Q: The target is the restriction endonuclease type IV Mrr domain-containing protein from unclassified Richelia, possibly only one domain of it.
Target sequence: MLEVKNNYYLIADEYGTPELKISNLLRAFSSCPQKLGEGYKEVGLGLFTDEPQLSFLDFYLKQGEKLIIGEIRNYPVLNLDVATSIQEELKVSMQEANAQEAILIVPSIVSTEIQDYLKQHNIIVWDIEDIQVIEEIRNNLIKETVPIQQLAHA
Starting binder, a minibinder of 94 residues: MREDRYDLYFIIRRSLKRVLRDGRGWRRIRRELLRYLERRARRNPEAEEMARRLEAEGDFTDYRDFIYFILQLLRDFNDDRLRRFIEYIRRRLR
Everything here is computed: a structure prediction model's view of the interface, not a laboratory assay, decides each outcome. Each step alters the best design so far, the parent. The first swap is K17L, on the binder's helix 1. Does it improve the predicted affinity?

A: No, predicted affinity is steady, and the parent stays as it is. K17's side chain H-bonds to the backbone of target F56, packs against that residue and forms salt bridges with target D58 and E71. L17 keeps only a slight contact with F56. Leucine has no charge to offer the two acids, so the level result is surprising, and the contacts don't explain it.

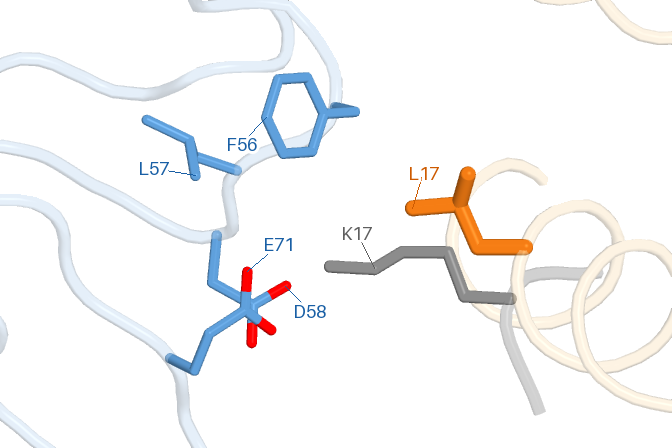
K17L on the binder, with the old side chain in gray, the new one in orange and target residues F56, L57, D58 and E71 in blue. Each close-up shows one of several predicted models, with close polar atoms joined by dashes; the description keeps to bonds found in a majority of the models.

Q: The next step is E3Q + Y9L, both on helix 1. What does the pair do to binding?

A: It is predicted to strengthen binding plainly, and both swaps are carried into the new parent. E3 has a salt bridge with target R27, while Q3 H-bonds to target N24 instead. Y9 and L9 both pack against target L47. Nearby, M1 gains a backbone H-bond to R27. Leucine probably suits the greasy L47 well, but the swaps arrive together, so neither can claim the gain.

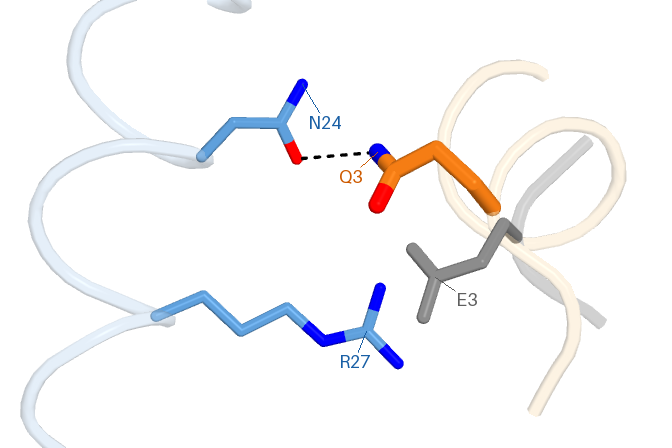
E3Q on the binder, with target residues N24 and R27.

Q: Would Q3M + R84Q, on helices 1 and 5, help or hurt the interaction with the target?

A: Hurt, the prediction says, by a plain margin, so the parent stands. M3 loses the H-bond to target N24 and finds no lasting contact of its own. Q84 gives up R84's salt bridge with target D50 and rests on target P52. M1's backbone H-bond to R27 disappears too. A likely reason is that both new side chains leave a polar or charged partner unanswered, though the step can't say which loss matters more.

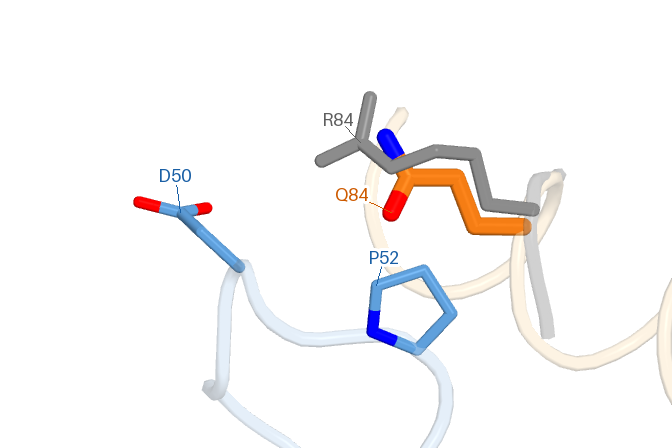
R84Q on the binder, with target residues D50 and P52.

Q: Does R21K + R81N, again on helices 1 and 5, reduce the binder's affinity for the target?

A: Yes, predicted affinity seems to decrease plainly, and neither swap is kept. R21 sits near target R73, which has the same charge. K21 stays near it but gains packing and a salt bridge with target E89. N81 keeps the H-bond to the backbone of target F48 but loses R81's packing on F48 and T49, and R84 loses its salt bridge with D50. The shorter asparagine perhaps covers too little of the target, but the two swaps are not separated.

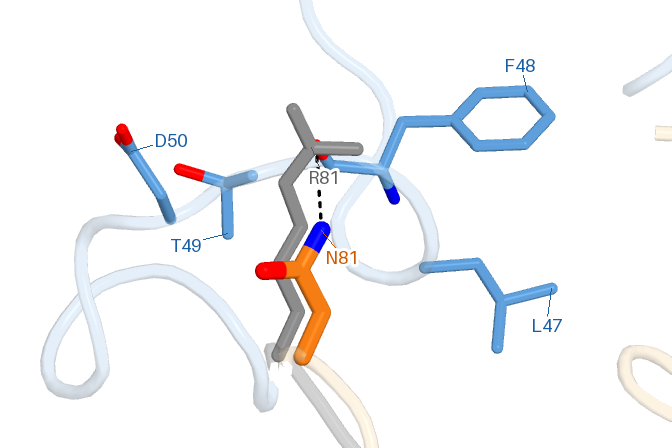
R81N on the binder, with target residues L47, F48, T49 and D50.

Q: The same two positions now take leucine: R21L + R81L. Does that improve affinity?

A: No, predicted affinity is steady, and the parent is unchanged. L21 leaves the like-charged R73 and packs on target F56 and E89. L81 still packs on target F48 but loses the H-bond to its backbone and the contact with T49. Meanwhile R84 gains an H-bond to the backbone of D50, and M1 loses its link to R27. Greasy packing may be offsetting the lost polar contacts.

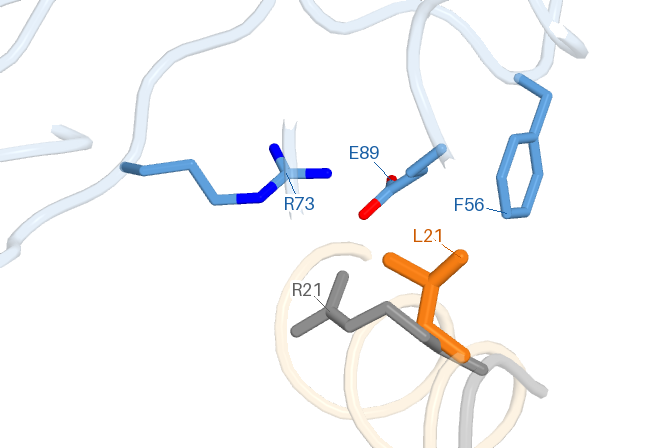
R21L on the binder, with target residues F56, R73 and E89.

Q: What does M1Q + Y6R do to binding? M1 is in the loop at the start of the chain, and Y6 is on helix 1.

A: It is predicted to weaken binding severely, so both swaps are dropped. M1 makes a backbone H-bond to target R27 and packs on F48; Q1 holds on to neither. Y6 H-bonds to target S23 and packs on N24, R27, L45, L47 and F48. R6 reaches only R27 and F48. Placing an arginine beside the target's own arginine probably costs binding through repulsion, though M1Q may share the blame.

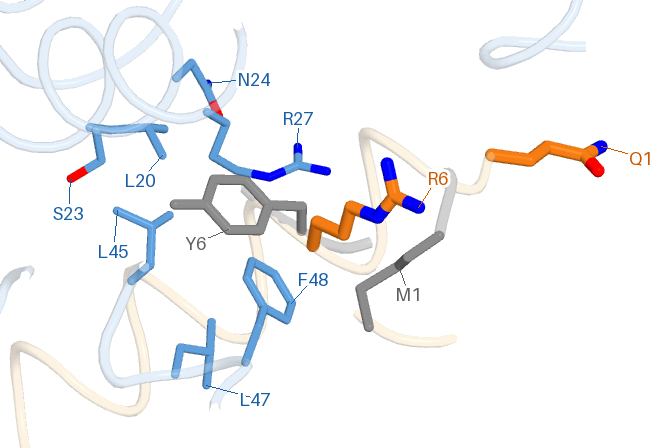
M1Q and Y6R on the binder, with target residues L20, S23, N24, R27, L45, L47 and F48.

Q: Would F10V + R14K, both on helix 1, help or hurt?

A: Hurt, by a plain predicted margin, and the parent holds. F10 packs on target E19, L20 and S23, while V10 reaches only L20. K14 keeps R14's packing on E19 and its salt bridge with D58, and adds one with E71 plus an H-bond to the backbone of I72. Since position 14 gains contacts, the smaller valine is the likelier problem, but the pair doesn't prove it.

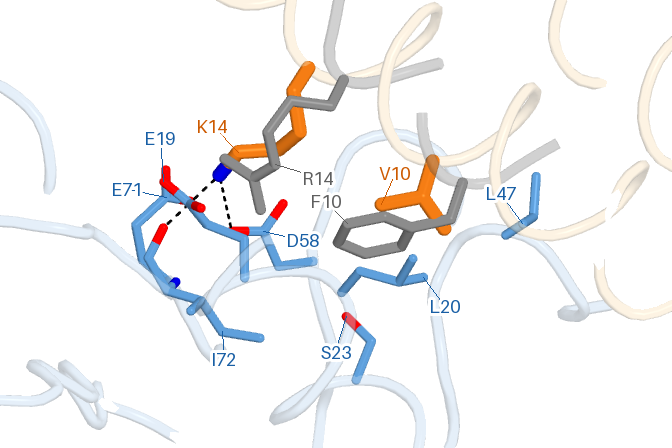
F10V and R14K on the binder, with target residues E19, L20, S23, L47, D58, E71 and I72.

Q: Does R13K + Y36F reduce affinity? R13 is on helix 1 and Y36 on helix 2.

A: No, predicted affinity seems to increase, and by a large margin. Both swaps join the parent. K13 keeps the side-chain H-bonds to the backbones of target S55 and L57 and the packing on L47, but gives up contact with G46 and F56. Y36 has only a glancing contact with target L20, whereas F36 packs on it. Losing the polar hydroxyl plausibly suits that greasy neighbor, but the step doesn't divide the credit.

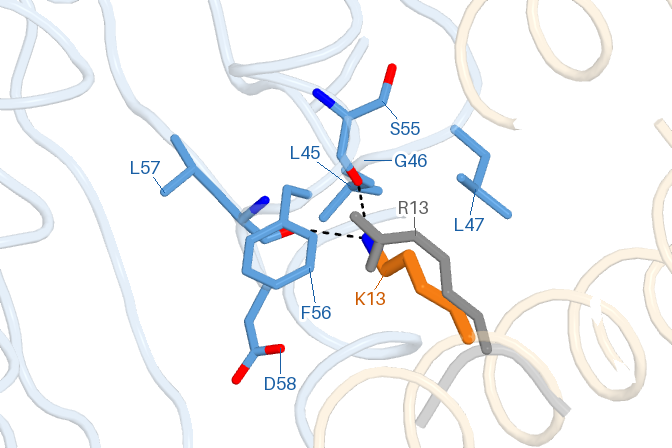
R13K on the binder, with target residues L45, G46, L47, S55, F56, L57 and D58.

Q: R14 comes up again, this time alone, as R14L. Does it improve affinity?

A: Yes, predicted affinity improves plainly, and L14 enters the parent. R14 packs on target E19 and forms a salt bridge with it; L14 keeps the packing and loses the salt bridge. Over on helix 5, Y88 gains an H-bond to target E96. The swap stands alone, so the gain is its own, but the contacts don't fully explain why giving up a charge pair should pay.

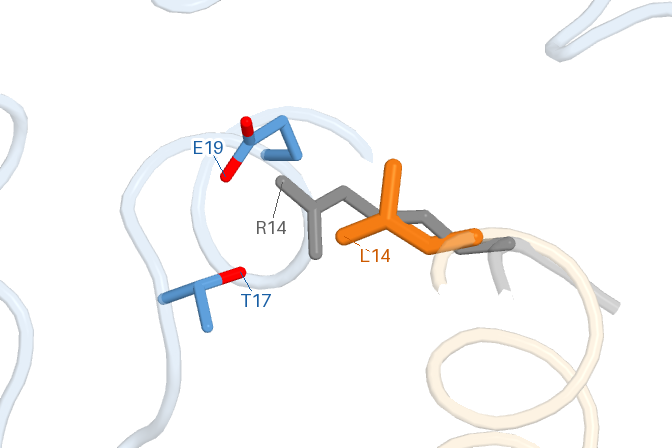
R14L on the binder, with target residues T17 and E19.

Q: What does Y6S, a single swap on helix 1, do to binding?

A: It is predicted to weaken binding severely, and Y6 stays. The tyrosine H-bonds to target S23 and packs on R27 and L45. S6 has just an H-bond to R27. M1 and Q3 also lose their H-bonds to R27, and R40 loses one to the backbone of target Y15. Serine is probably too small to replace the aromatic ring, and here no second swap clouds the result.

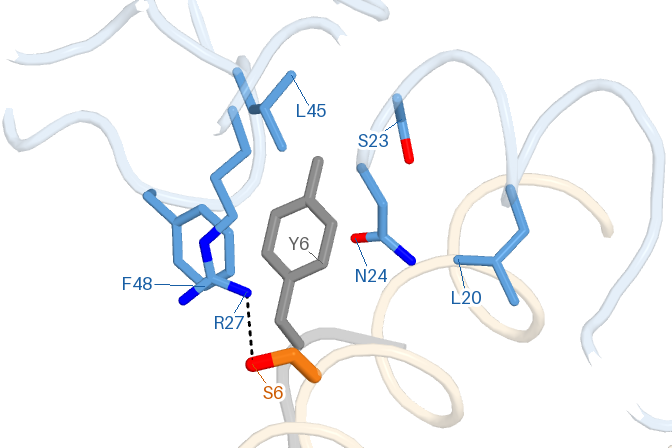
Y6S on the binder, with target residues L20, S23, N24, R27, L45 and F48.

Q: Would D7F + R81H, on helices 1 and 5, help or hurt?

A: Hurt, and severely, by the prediction; the parent stays. D7 packs on target L20 and H-bonds to N24. F7 packs on Y15, L20 and N24 but can't make that H-bond with its side chain. H81 keeps R81's H-bond to the backbone of target F48, but an H-bond to D50 replaces the salt bridge, and the contact with T49 goes. Lost polar pairing at position 7 may be part of the cause, yet the two swaps can't be told apart.

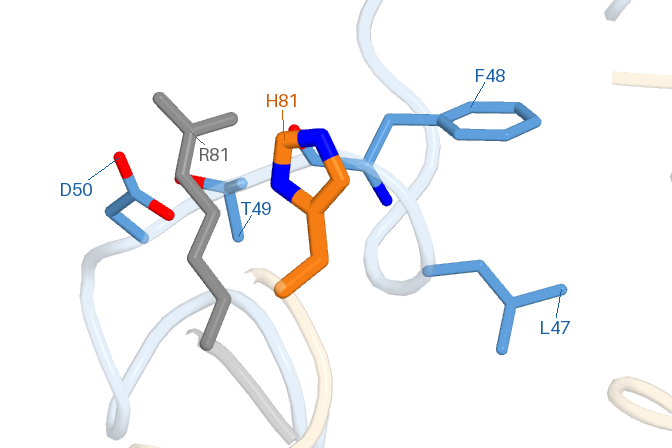
R81H on the binder, with target residues L47, F48, T49 and D50.

Q: Does F10I, on its own, reduce the binder's affinity?

A: Yes, predicted affinity seems to decrease severely, so F10 remains. I10 still packs on target L20 and S23 and adds L45 and F48, while losing E19. Around it, Y6 loses its H-bond to S23, and M1 loses its contacts with R27 and F48. Isoleucine is greasy but not aromatic, so the ring itself may matter here. The contacts at position 10 alone would not foretell so large a drop.

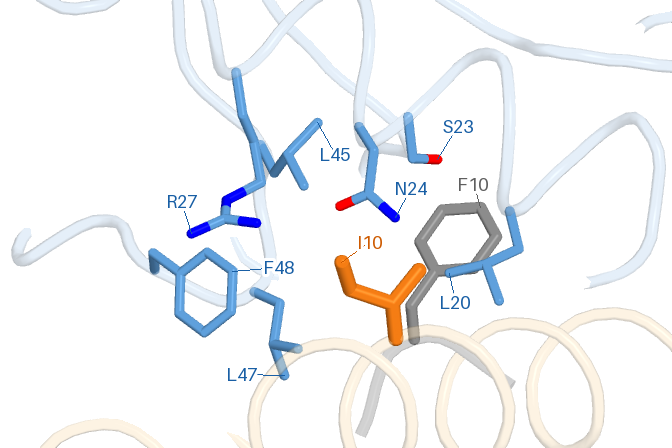
F10I on the binder, with target residues L20, S23, N24, R27, L45, L47 and F48.

Q: R21M + R81V returns to helices 1 and 5. Does it improve affinity?

A: No, predicted affinity drops severely, and neither swap is kept. M21 trades R21's packing on target R73 for F56 and E89. V81 makes no lasting contact, so the H-bond to the backbone of F48, the packing on F48 and T49 and the salt bridge with D50 all go. The binder also shifts its modelled position on the target. Valine is probably too short here, where leucine could still reach F48, but the shift makes any single cause uncertain.

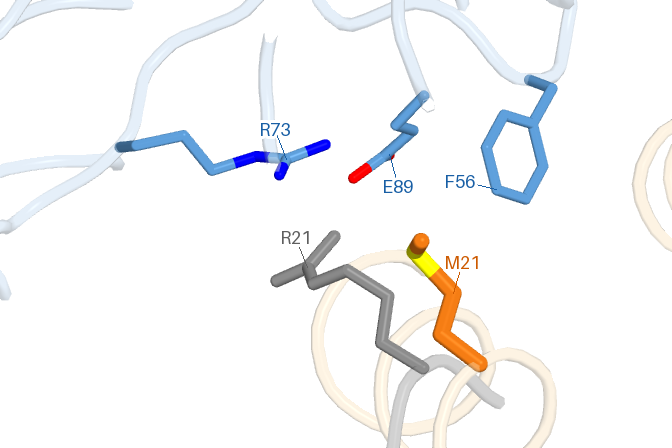
R21M on the binder, with target residues F56, R73 and E89.

Q: What does L9Q + L20I, both on helix 1, do to binding?

A: It is predicted to weaken binding severely, and the parent stands. L9 packs on target L47 and F48; Q9 keeps only L47. Both L20 and I20 pack on target F56. Elsewhere, M1 loses R27 and F48, and Y88 loses its H-bond to E96. Polar glutamine is likely a poor match for a greasy patch, though L20I can't be cleared.

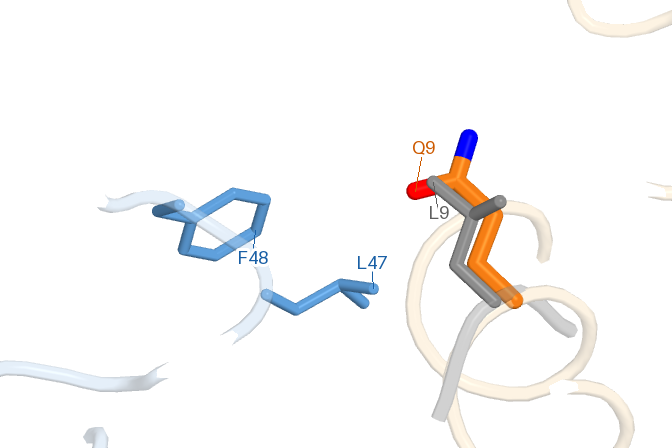
L9Q on the binder, with target residues L47 and F48.

Q: Would L9I + R39E, on helices 1 and 2, help or hurt?

A: Hurt, by a plain predicted margin, and both swaps are dropped. I9 keeps target L47 but loses F48. R39 packs on target D13, whereas E39 has only faint contact with D13 and E14. An acid facing two acids is probably unwelcome, but the change at position 9 may contribute as well.

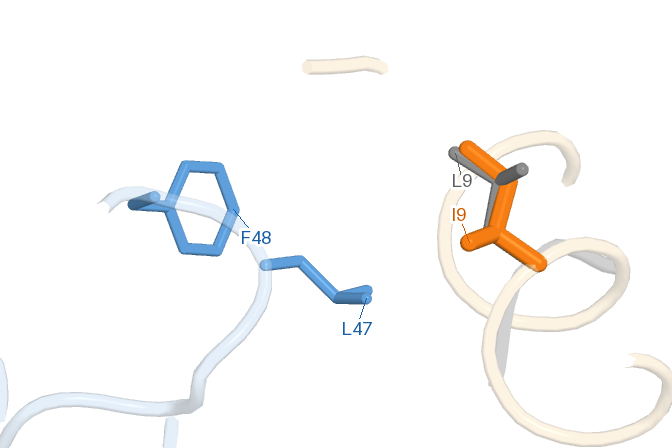
L9I on the binder, with target residues L47 and F48.

Q: Does R21S + L82E, on helices 1 and 5, reduce affinity?

A: Yes, predicted affinity seems to decrease severely, and the parent is untouched. S21 loses R21's packing on target R73 and finds nothing else. L82 packs on target F48, but E82 has no lasting contact. K13's H-bonds also move, from the backbones of S55 and L57 to that of L47. A charged glutamate is likely a poor partner for F48, though the serine may add to the loss.

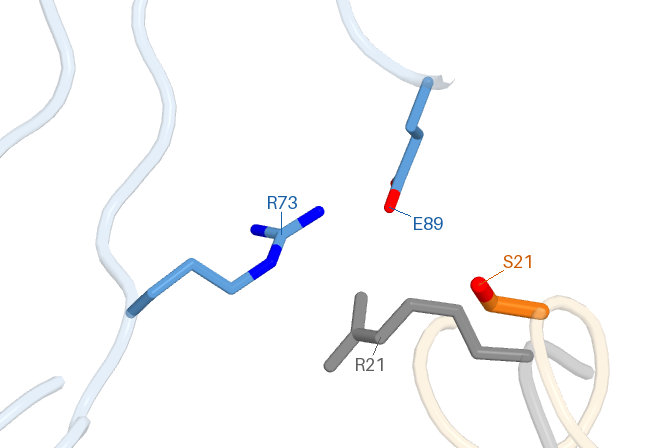
R21S on the binder, with target residues R73 and E89.

Q: Does L14N + R21K, both on helix 1, improve affinity?

A: No, predicted affinity drops plainly, and the parent stays. L14 packs on target E19, and N14 makes no lasting contact. K21 again gains a salt bridge with target E89 while staying near R73. On helix 5, R81 loses its salt bridge with D50, and Y88 loses P52. The shorter, polar asparagine probably can't supply leucine's packing, but the pair leaves the blame shared.

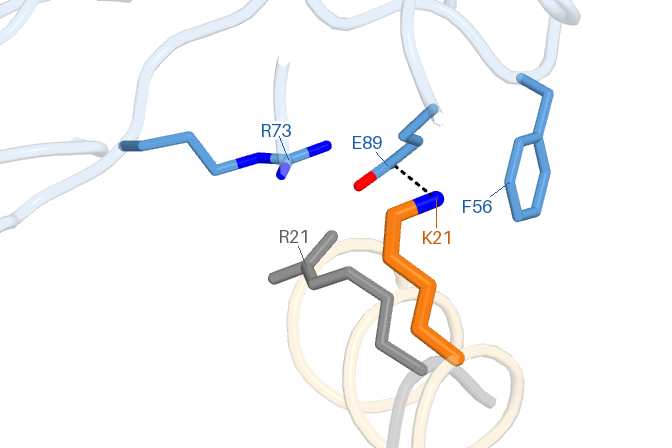
R21K on the binder, with target residues F56, R73 and E89.

Q: What does R39K, alone on helix 2, do to binding?

A: Nothing notable; predicted binding holds steady, and the parent keeps R39. Arginine packs on target D13, while K39 only grazes it. R81 also loses its salt bridge with D50. Keeping the positive charge near an acid may be enough to hold the level.

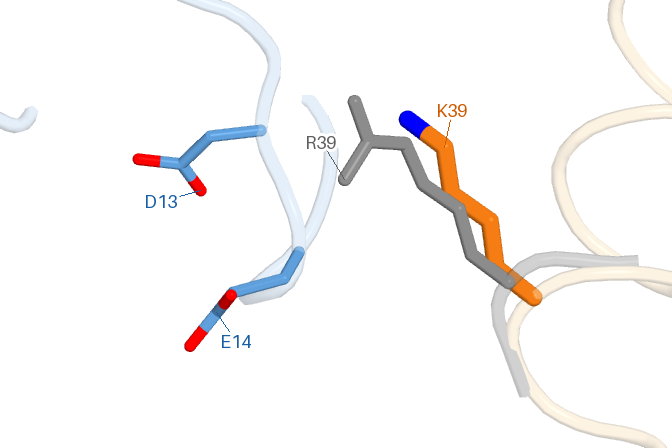
R39K on the binder, with target residues D13 and E14.

Q: Which design leads after all these steps?

A: The one carrying E3Q, Y9L, R13K, Y36F and R14L. It is predicted to be far better than the start.
Final binder sequence: MRQDRYDLLFIIKLSLKRVLRDGRGWRRIRRELLRFLERRARRNPEAEEMARRLEAEGDFTDYRDFIYFILQLLRDFNDDRLRRFIEYIRRRLR

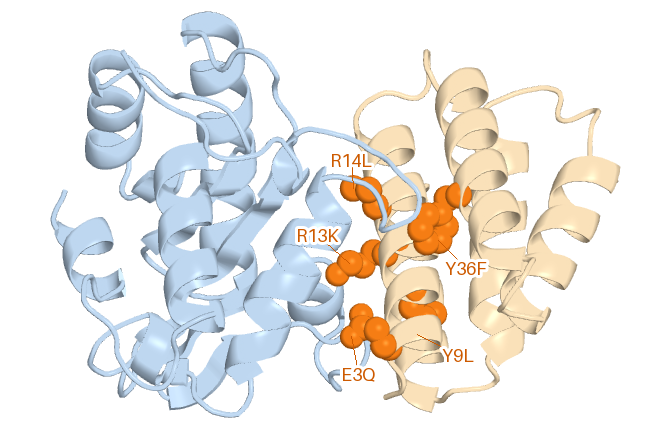
The whole final complex, with the target in pale blue, the binder in pale orange and the side chains that differ from the start as orange spheres.

Q: What, then, does this target want from a binder?

A: The predictions favor a helix 1 with aromatic residues at its core. Position 6 wants tyrosine, against target S23, R27 and L45: serine alone fails badly, and arginine fails in company. Position 10 wants phenylalanine, against E19, L20 and S23: isoleucine alone fails badly, and valine does poorly in a pair. Position 9 seems to want leucine, against L47 and F48, since glutamine and isoleucine both appear in losing pairs.

Position 14 favors leucine over arginine, the clearest single gain, and asparagine there looks unhelpful. Lysine at 13 and phenylalanine at 36 belong to the largest gain, but their shares are unknown. K17 looks replaceable by leucine despite its many polar contacts, a warning against counting contacts as proof.

On helix 5, position 81 favors a side chain long enough to reach F48. Arginine also pairs with D50, leucine holds level alongside R21L, and asparagine, histidine and valine all sit in losing pairs. R84 is best left to pair with D50, and L82 to pack on F48. At position 21, a new salt bridge with E89 doesn't rescue either lysine pair. At 39, a positive charge near D13 seems sufficient.

What to avoid, then, is positive charge beside R27, small or polar side chains where the helix 1 aromatics and leucines pack, and, more tentatively, acids near D13 and E14 or against F48.